# Tuning an antibody Fv against an archaeal ubiquitin-like protein

The target was a ubiquitin-like domain-containing protein from Archaea.

Target sequence: MGSEFNITVIVSSSSKEVTLAVTDSNSVNSIMETLVETLHLSQKYVLTDDSNRILSGSLTCSDCGFHEGSKLLLIPDPTGGFYS

The binder was an antibody Fv, with its heavy chain (HC) and light chain (LC) each numbered sequentially.

Starting design: VH: QVQLQQSDAELVKPGASVKISCKASGYTITDDFAHWVKQKPEQGLEWIGYIEIKEGETKYNEKFKGKATLTADKSSSTAYMQLNSLTSEDSAVYFCKMANVPYWGQGTTLTVSS VL: DIVMTQSQKFMSTSLGNRVSVTCKASQNVYKRLAWFQQKPGQSPKTLIYSASTRYSGVPDRFTGSGSGTDFTLTINNVQSEDLAEYFCQQGNILQFTFGGGTKLEIK

A model of the two together, with the target as the first chain:
């Protein structure tokens, strides 16, 4: 198990912050799964970096360059998701 | 039922501006994104940009920065696209689409003629 | 910009056949790929998002597959109302580029 570090996810619609402990090998998908469950999200969201780039779910924290104290933004998927 | 109704066809002179509307009915659009797409005959589809209805955040195709301006009015469930400094290259059909539903607007034909 | 290539500009088939429309991305777009149908004289309609997920109301005979750079829209049991042009669009990197389209003819 790699060394854990904290990242902060800001939910755009509420300015609510969620702090997660992650490792370099954790994928964006695994982070998204945790956020969906923790926040009870019903529509599709994407994770974006400081530059508002949509981060692919298959990238690892290492691939994204996340480090202790990194801040991410969680926004509804602009390309759409499931309408239920 | 969900419908996206766009404003009527426009015939305008070069240099003018036009504002195309896209009114949604049958669902609440506040948590959605309105996308705009340009279609010229035989040239396919070009993505212009989107607006997040709730917060007003916009993203543009670099090609359309300065040409298009996207706005929205949540209270009337209407998205707008203004096109500026029109030339014959802007003559096309323009579609709106909402990200969270499969429906597109019926299209607005813009003809720019001298 | 990501270039989306639909190498088949035209396809002909007969009623009841199975056809596959292909779409290739110039870079990895993962599963952020949508398919659209545009019938003659009409506006487009979204069929599939996230590479393989059908919107509600889209017939089961439309199936999307693939990930990364290679994507396929398969139409089983082709019907006369499937006469249309089919476009892919990636939603991974701005700007969200479309493929050039594939016109399906029913003979």
């Amino acid at each position: 198990m790699g060394s854990e570090f904290n990242i902060t996810v800001i939910v755009s619609s509420s300015s609510k912050e969620v702090t997660l402990a992650v490792t370099d090998s954790n994928s964006v998908n695994s982070i998204m799964e945790t956020l969906v469950e923790t926040l009870h999200l019903s529509q599709k969201y994407v994770l974006t970096d400081d530059s508002n780039r949509i981060l692919s779910g298959s990238l690892t924290c290492s691939d994204c360059g996340f480090h202790e104290g990194s801040k991410l933004l969680l926004i509804p998927d602009p390309t759409g998701g499931f309408y239920s | 039922q969900v419908q996206l109704q766009q404003s009527d066809a426009e015939l305008v002179k070069p240099g003018a501006s036009v504002k195309i509307s896209c009114k949604a009915s049958g669902y609440t659009i506040t948590d959605d994104f309105a996308h705009w797409v340009k279609q010229k005959p035989e040239q396919g589809l070009e993505w212009i940009g989107y607006i997040e209805i709730k917060e007003g955040e916009t993203k543009y195709n670099e090609k359309f920065k300065g040409k298009a301006t996207l706005t929205a009015d949540k209270s009337s469930s209407t998205a707008y696209m203004q096109l500026n400094s029109l030339t014959s290259e802007d003559s096309a059909v323009y579609f709106c689409k909402m990200a969270n539903v499969p429906y597109w607007g019926q299209g607005t034909t813009l003809t720019v003629s001298s | 910009d990501i270039v989306m290539t639909q190498s088949q500009k035209f396809m002909s088939t007969s009623l009841g056949n199975r056809v596959s429309v292909t779409c290739k991305a110039s870079q990895n777009v993962y599963k952020r790929l949508a398919w659209f149908q545009q019938k003659p004289g009409q506006s487009p309609k979204t069929l599939i998002y996230s590479a393989s997920t059908r919107y509600s109301g889209v017939p089961d005979r439309f199936t999307g597959s693939g990930s990364g750079t290679d994507f396929t829209l398969t139409i089983n049991n082709v019907q006369s109302e499937d006469l249309a042009e089919y476009f892919c669009q990636q939603g991974n990197i701005l700007q969200f580029t479309f493929g050039g389209g594939t016109k399906l003819e029913i003979k």

The site lay mostly in loops, including target Ser51 to Ile54, Leu59 and the tail from Asp77 to Ser84, with Thr48, Ile75 and Pro76 supplied by strands. All structures and outcomes here were computed rather than measured.

## Variant 1

The predicted verdict on HC Phe33Leu, His35Asn, Tyr50Lys and Val101Ile was that binding worsened greatly. In the starting design, HC Phe33 lay against target Pro76, Asp77 and Pro78, HC Tyr50 rested on Pro78, and HC His35 hydrogen-bonded to that proline's backbone. HC Val101 had no stable contact. The variant could not be placed reliably. Aromatic rings suit proline, so losing two was a plausible cause.

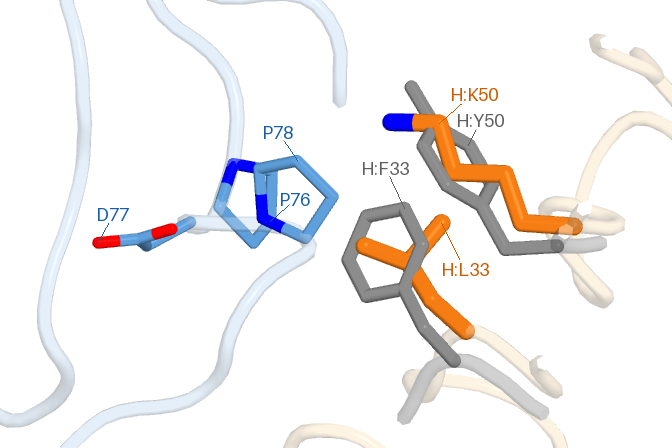
HC Phe33Leu and Tyr50Lys on the earlier pose, with old side chains gray, new ones orange, and target Pro76, Asp77 and Pro78 blue. Only one of the repeated predictions is pictured each time, with dashes for its possible hydrogen bonds; the discussion ignores those that don't recur across predictions.

## Variant 2

With HC Asp31Leu engineered in, the binder was predicted to be a far looser partner. This CDR-H1 aspartate had only grazed target Gln43, yet the variant had no dependable pose. So faint a contact did not explain the loss, though leucine may have been poorly suited to a polar setting.

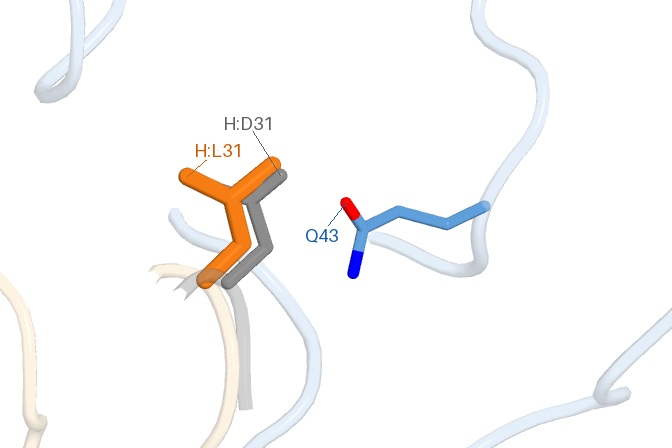
HC Asp31Leu on the earlier pose, beside target Gln43.

## Variant 3

For HC Tyr27His and Tyr50Asn, predicted affinity diminished versus the running best. HC Tyr27 had no lasting target contact, whereas HC Tyr50, in CDR-H2, had covered target Pro78. The new pose was uncertain. Asparagine probably offered the proline too little surface, although the CDR-H1 mutation could also have mattered.

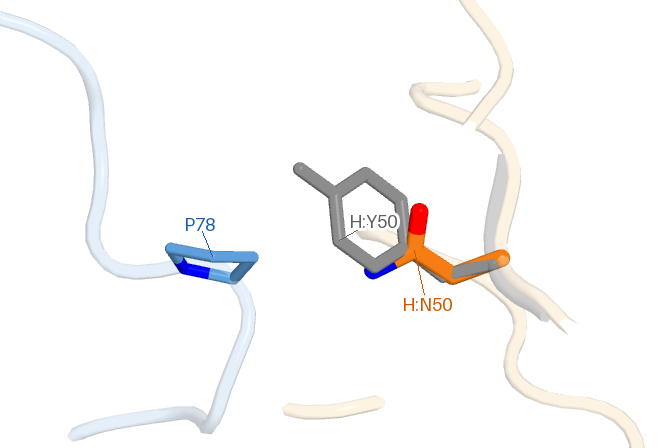
HC Tyr50Asn on the earlier pose, beside target Pro78.

## Variant 4

Modelled binding worsened sharply with HC Phe33Arg and Tyr50Asp. Both rings around target Pro78 became charged side chains, and no convincing complex emerged. Arginine might have seemed a match for target Asp77, but the flanking prolines apparently needed nonpolar partners.

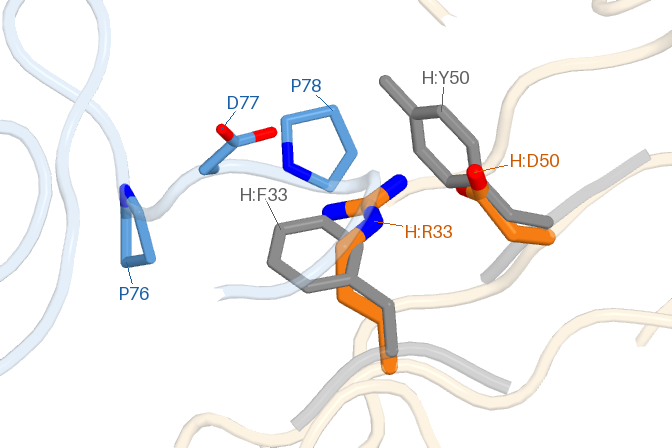
HC Phe33Arg and Tyr50Asp on the earlier pose, with target Pro76, Asp77 and Pro78.

## Variant 5

Given HC Phe33Tyr, Tyr50Lys and Ala99Val plus LC Tyr49Ile, the binder was expected to be a much looser partner. Besides altering both proline contacts, these mutations enlarged the alanine against target Thr79 and removed a framework ring from target Phe82. With no reliable pose, the loss could not be traced to any one of them.

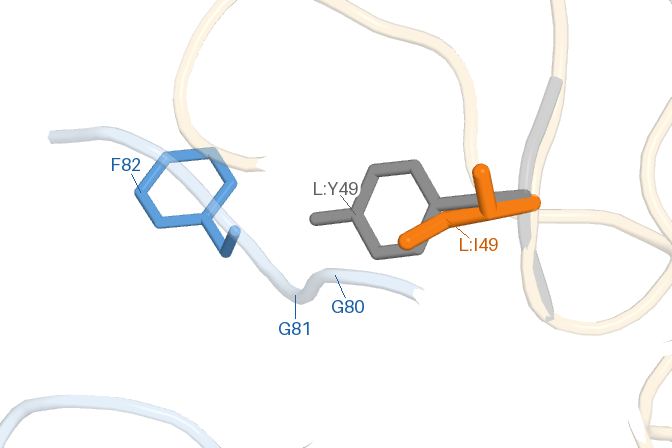
LC Tyr49Ile on the earlier pose, with target Gly80, Gly81 and Phe82.

## Variant 6

With LC Tyr30Arg and Asn92Tyr, predicted affinity improved over the running best. In CDR-L3, Asn92 had merely brushed target Ile54, whereas tyrosine lay against Arg53 and Ile54 and made a backbone-to-backbone hydrogen bond with the latter. LC position 30 traded its contact with target Ser56 for a faint one with Leu59, and LC Arg32 lost its salt bridge to target Asp77. The new ring's packing probably outweighed those losses. This variant replaced the starting design as the running best.

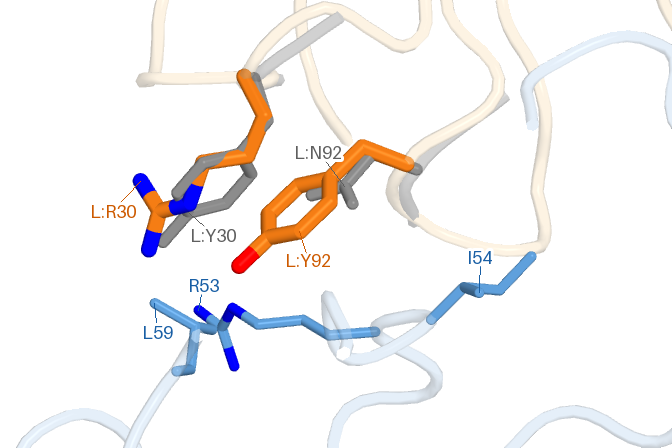
LC Asn92Tyr and Tyr30Arg with target Arg53, Ile54 and Leu59, the old binder laid onto the new pose.

## Variant 7

The computed verdict on HC Val101Thr and Pro102Met with LC Arg30Tyr and Leu33Ile was that binding improved greatly. Neither CDR-H3 position had held a steady contact, but now HC Met102 pressed against target Phe82 and HC Thr101 skimmed it. The restored LC Tyr30 lay on target Leu59, while LC position 33 still only grazed Tyr83.

Target Phe82 also gained packing from LC Tyr55 and hydrogen bonds to its backbone from LC Ser50. Flexible methionine fits well against aromatic rings, so enclosing Phe82 was a likely explanation, though no mutation was tested alone. All four were carried forward.

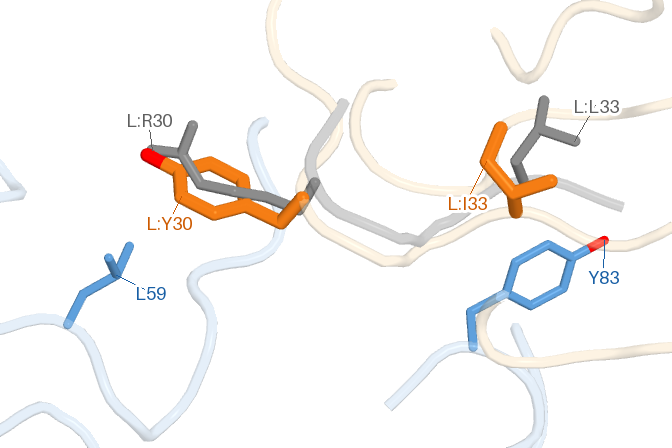
LC Arg30Tyr and Leu33Ile with target Leu59 and Tyr83.

## Variant 8

For HC Asn100Lys, modelled affinity rose above the running best. Both the old and new CDR-H3 side chains made only glancing contact with target Gly80 and Phe82, which did not explain the gain. Elsewhere, LC Leu94 now reached target Ile75, suggesting an indirect adjustment. The lysine was kept.

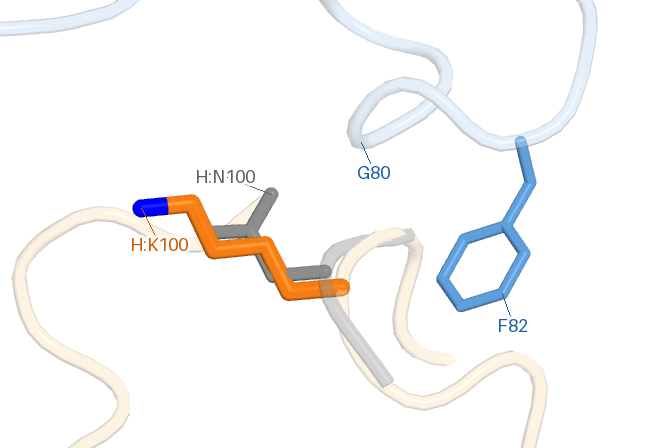
HC Asn100Lys with target Gly80 and Phe82.

## Variant 9

Predicted binding worsened with the reversions HC Thr101Val and LC Tyr92Asn. Valine skimmed target Phe82 just as threonine had. LC Asn92 kept the backbone hydrogen bond to target Ile54 but gave up the packing against Arg53 and Ile54, and LC Leu94 lost Ile75. This suggested that the tyrosine ring mattered beyond the backbone bond. Neither reversion was retained.

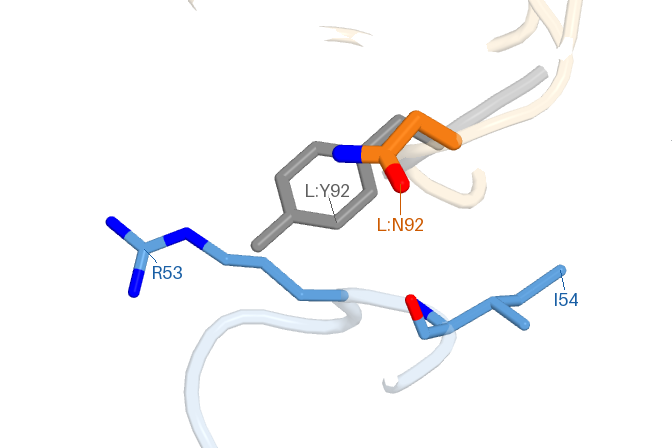
LC Tyr92Asn with target Arg53 and Ile54.

## Variant 10

Engineering in HC His35Tyr and Ala99Gln with LC Arg32Ser and Ile33Leu gave a far looser predicted partner. HC His35 and Ala99 had met target Pro78 and Thr79, respectively. LC Arg32 had hydrogen-bonded to Thr79 while lying against Ile54 and Tyr83, and LC Ile33 had grazed Tyr83. The variant found no trustworthy pose, perhaps because the tail was crowded by the HC and less supported by the LC.

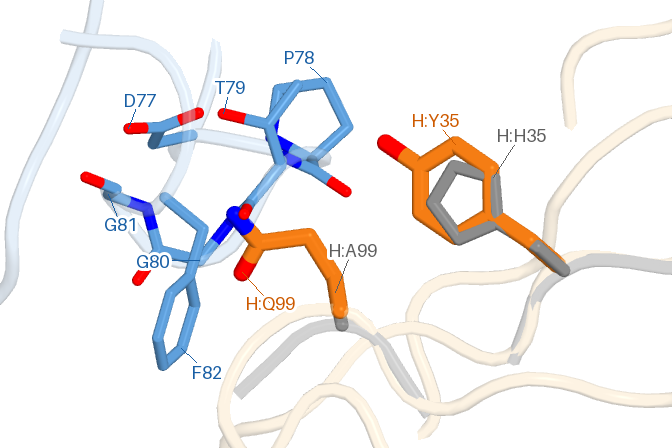
HC Ala99Gln and His35Tyr on the earlier pose, with target Asp77 through Phe82.

## Variant 11

With HC Asp31Thr and LC Gly91Tyr, Ile93Leu and Leu94Glu, computed affinity fell far below the running best. LC Leu94 had contacted target Asn52, Ile54 and Ile75, and LC Ile93 had leaned on Arg53. LC Gly91 and HC Asp31 had made only faint contacts. The new pose was unresolved, but a charge beside two isoleucines and a ring in place of glycine were both plausible liabilities.

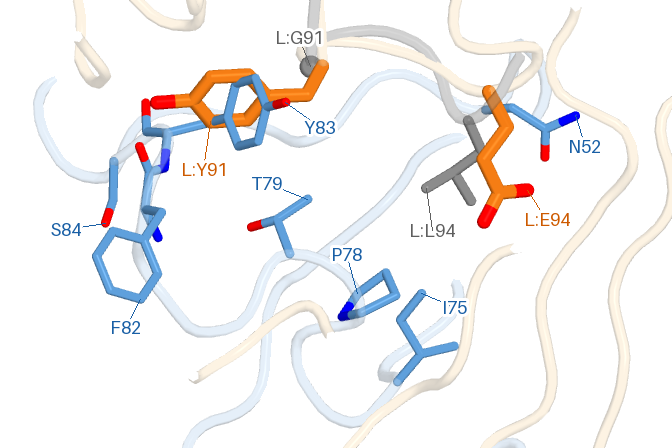
LC Leu94Glu and Gly91Tyr on the earlier pose, with target residues including Asn52, Ile75, Thr79 and Tyr83.

## Variant 12

The modelled verdict on HC Tyr50Leu and Lys97His with LC Leu94His and Phe96Trp was much weaker binding. The mutations took a ring off target Pro78, altered a slight contact with Tyr83, put a polar group by Ile54 and Ile75, and enlarged the ring against Thr79. Lost packing or crowding could have been responsible, but no secure pose was available to distinguish them.

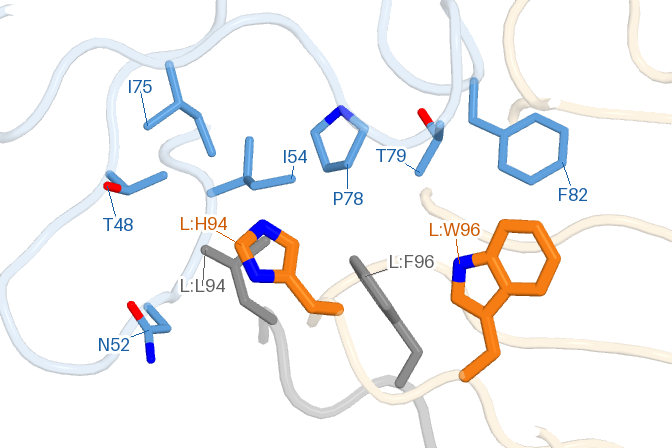
LC Leu94His and Phe96Trp with target residues including Asn52, Ile54, Ile75 and Thr79.

## Variant 13

Carrying HC Phe33Met and Lys97Asp with LC Arg32Trp and Ser50Arg, the binder was predicted to hold the target far more loosely. LC Ser50 had hydrogen-bonded to the backbone of target Phe82 and Ser84, where arginine may have been too bulky. The variant also lacked the arginine that had bonded to Thr79 and the ring over Pro76 to Pro78, and it reversed a charge near Tyr83. Its placement remained uncertain.

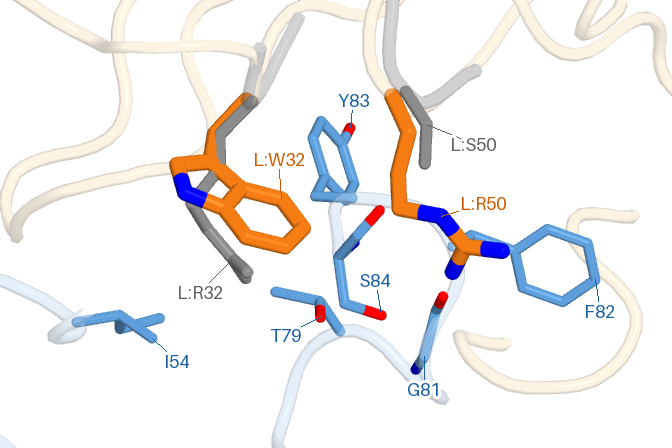
LC Arg32Trp and Ser50Arg on the earlier pose, with target Ile54, Thr79 and Gly81 through Ser84.

## Variant 14

For HC Phe33Trp and Tyr50Trp with LC Tyr49Asp and Phe96Leu, predicted affinity diminished greatly versus the running best. The pose shifted: HC Trp33 kept only target Pro76, and HC Trp50 had no stable contact. LC Asp49 and Leu96 lost their predecessors' packing against Phe82 and Thr79.

HC Met102 also left Phe82, and LC Arg32 left Tyr83 and approached the like-charged target Lys44. New contacts with target Gln43 and Ser56 did not compensate. Aromatic character alone seemed insufficient around the prolines, although the LC mutations clouded that inference.

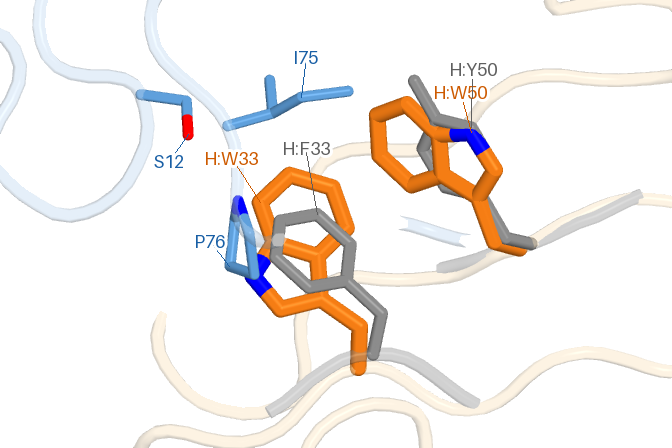
HC Phe33Trp and Tyr50Trp with target Ser12, Ile75 and Pro76, the old binder laid onto the new pose.

## Variant 15

Computed binding worsened greatly with HC Ala99Leu and LC Tyr30Phe, Ile33Thr and Ile93Tyr. The replaced residues had met target Thr79, Leu59, Tyr83 (faintly) and Arg53, respectively, and the variant could not be positioned with confidence. Like valine and glutamine earlier, leucine may have overfilled the space beside Thr79, though each came with other mutations.

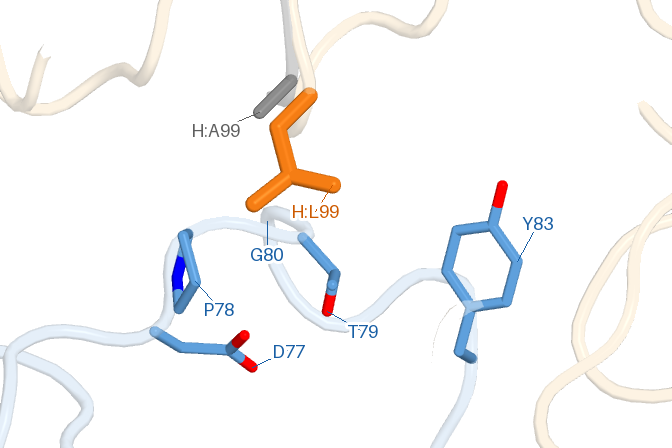
HC Ala99Leu on the earlier pose, with target Asp77 through Gly80 and Tyr83.

## Variant 16

With LC Leu94Phe engineered in, the target was expected to find the binder a looser partner. Phenylalanine kept the backbone hydrogen bond to target Asn52 and the packing against Asn52, Ile54 and Ile75, and it added Pro78. The contacts alone did not explain the loss. The larger, stiffer side chain possibly strained a space that leucine already filled.

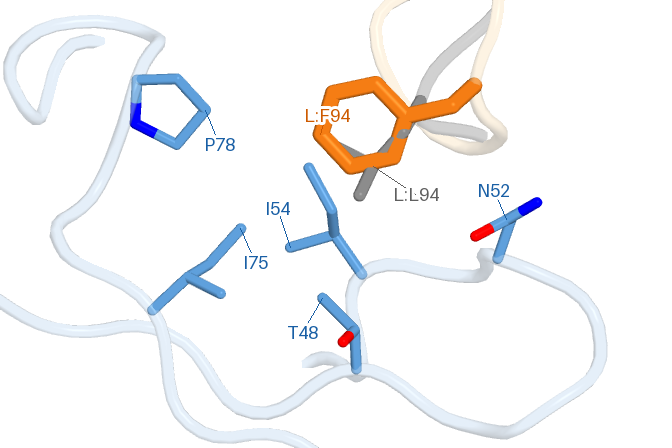
LC Leu94Phe with target Thr48, Asn52, Ile54, Ile75 and Pro78.

## Variant 17

For HC His35Trp and LC Ser50Tyr, modelled affinity diminished versus the running best. Tryptophan preserved the hydrogen bond to the backbone of target Pro78 and added contact with Thr79. LC Tyr50 rested against Tyr83 and Ser84 but lost serine's hydrogen bonds to the Phe82 and Ser84 backbone. Exchanging those bonds for packing was the likelier cost.

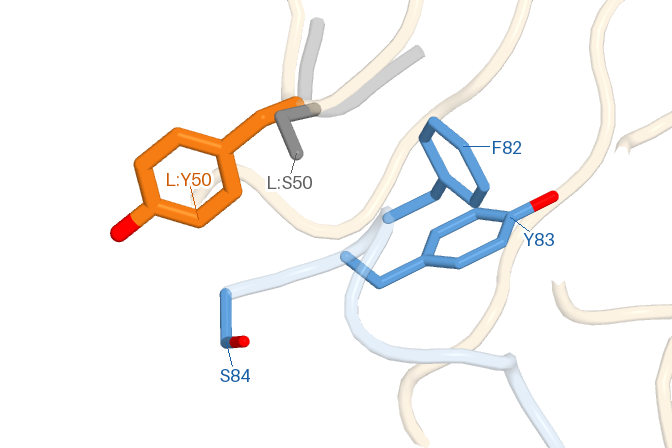
LC Ser50Tyr with target Phe82, Tyr83 and Ser84.

## The best design and what the target wanted

Variant 8 was the best overall, with predicted binding far better than the start. It carried HC Asn100Lys, Val101Thr and Pro102Met, and LC Leu33Ile and Asn92Tyr.

Final design: VH: QVQLQQSDAELVKPGASVKISCKASGYTITDDFAHWVKQKPEQGLEWIGYIEIKEGETKYNEKFKGKATLTADKSSSTAYMQLNSLTSEDSAVYFCKMAKTMYWGQGTTLTVSS VL: DIVMTQSQKFMSTSLGNRVSVTCKASQNVYKRIAWFQQKPGQSPKTLIYSASTRYSGVPDRFTGSGSGTDFTLTINNVQSEDLAEYFCQQGYILQFTFGGGTKLEIK

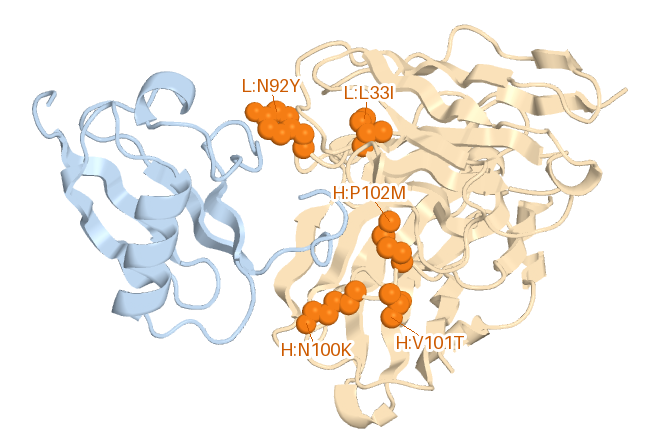
The whole final complex, with the target pale blue, the binder pale orange, and side chains that differ from the start as orange spheres.

The predictions favored a binder that followed the target's tail closely. Around target Pro76 to Thr79, that meant aromatic HC Phe33 and Tyr50 and LC Phe96, a small HC Ala99, and hydrogen bonds from HC His35 and LC Arg32. Around target Phe82, it meant nonpolar surface from HC Met102 and LC Tyr49 and Tyr55, with a small LC Ser50 bonding to the backbone. Along target Asn52 to Ile54, it meant a ring at LC 92 and leucine at LC 94, both also pairing with the target's backbone. At the margins, HC Asp31 and Lys100 were preferred despite their faint contacts.

The predictions disfavored variants that put charged residues against the prolines or isoleucines, added bulk beside Thr79, or traded backbone hydrogen bonds for extra surface, although most of that evidence came from combined mutations.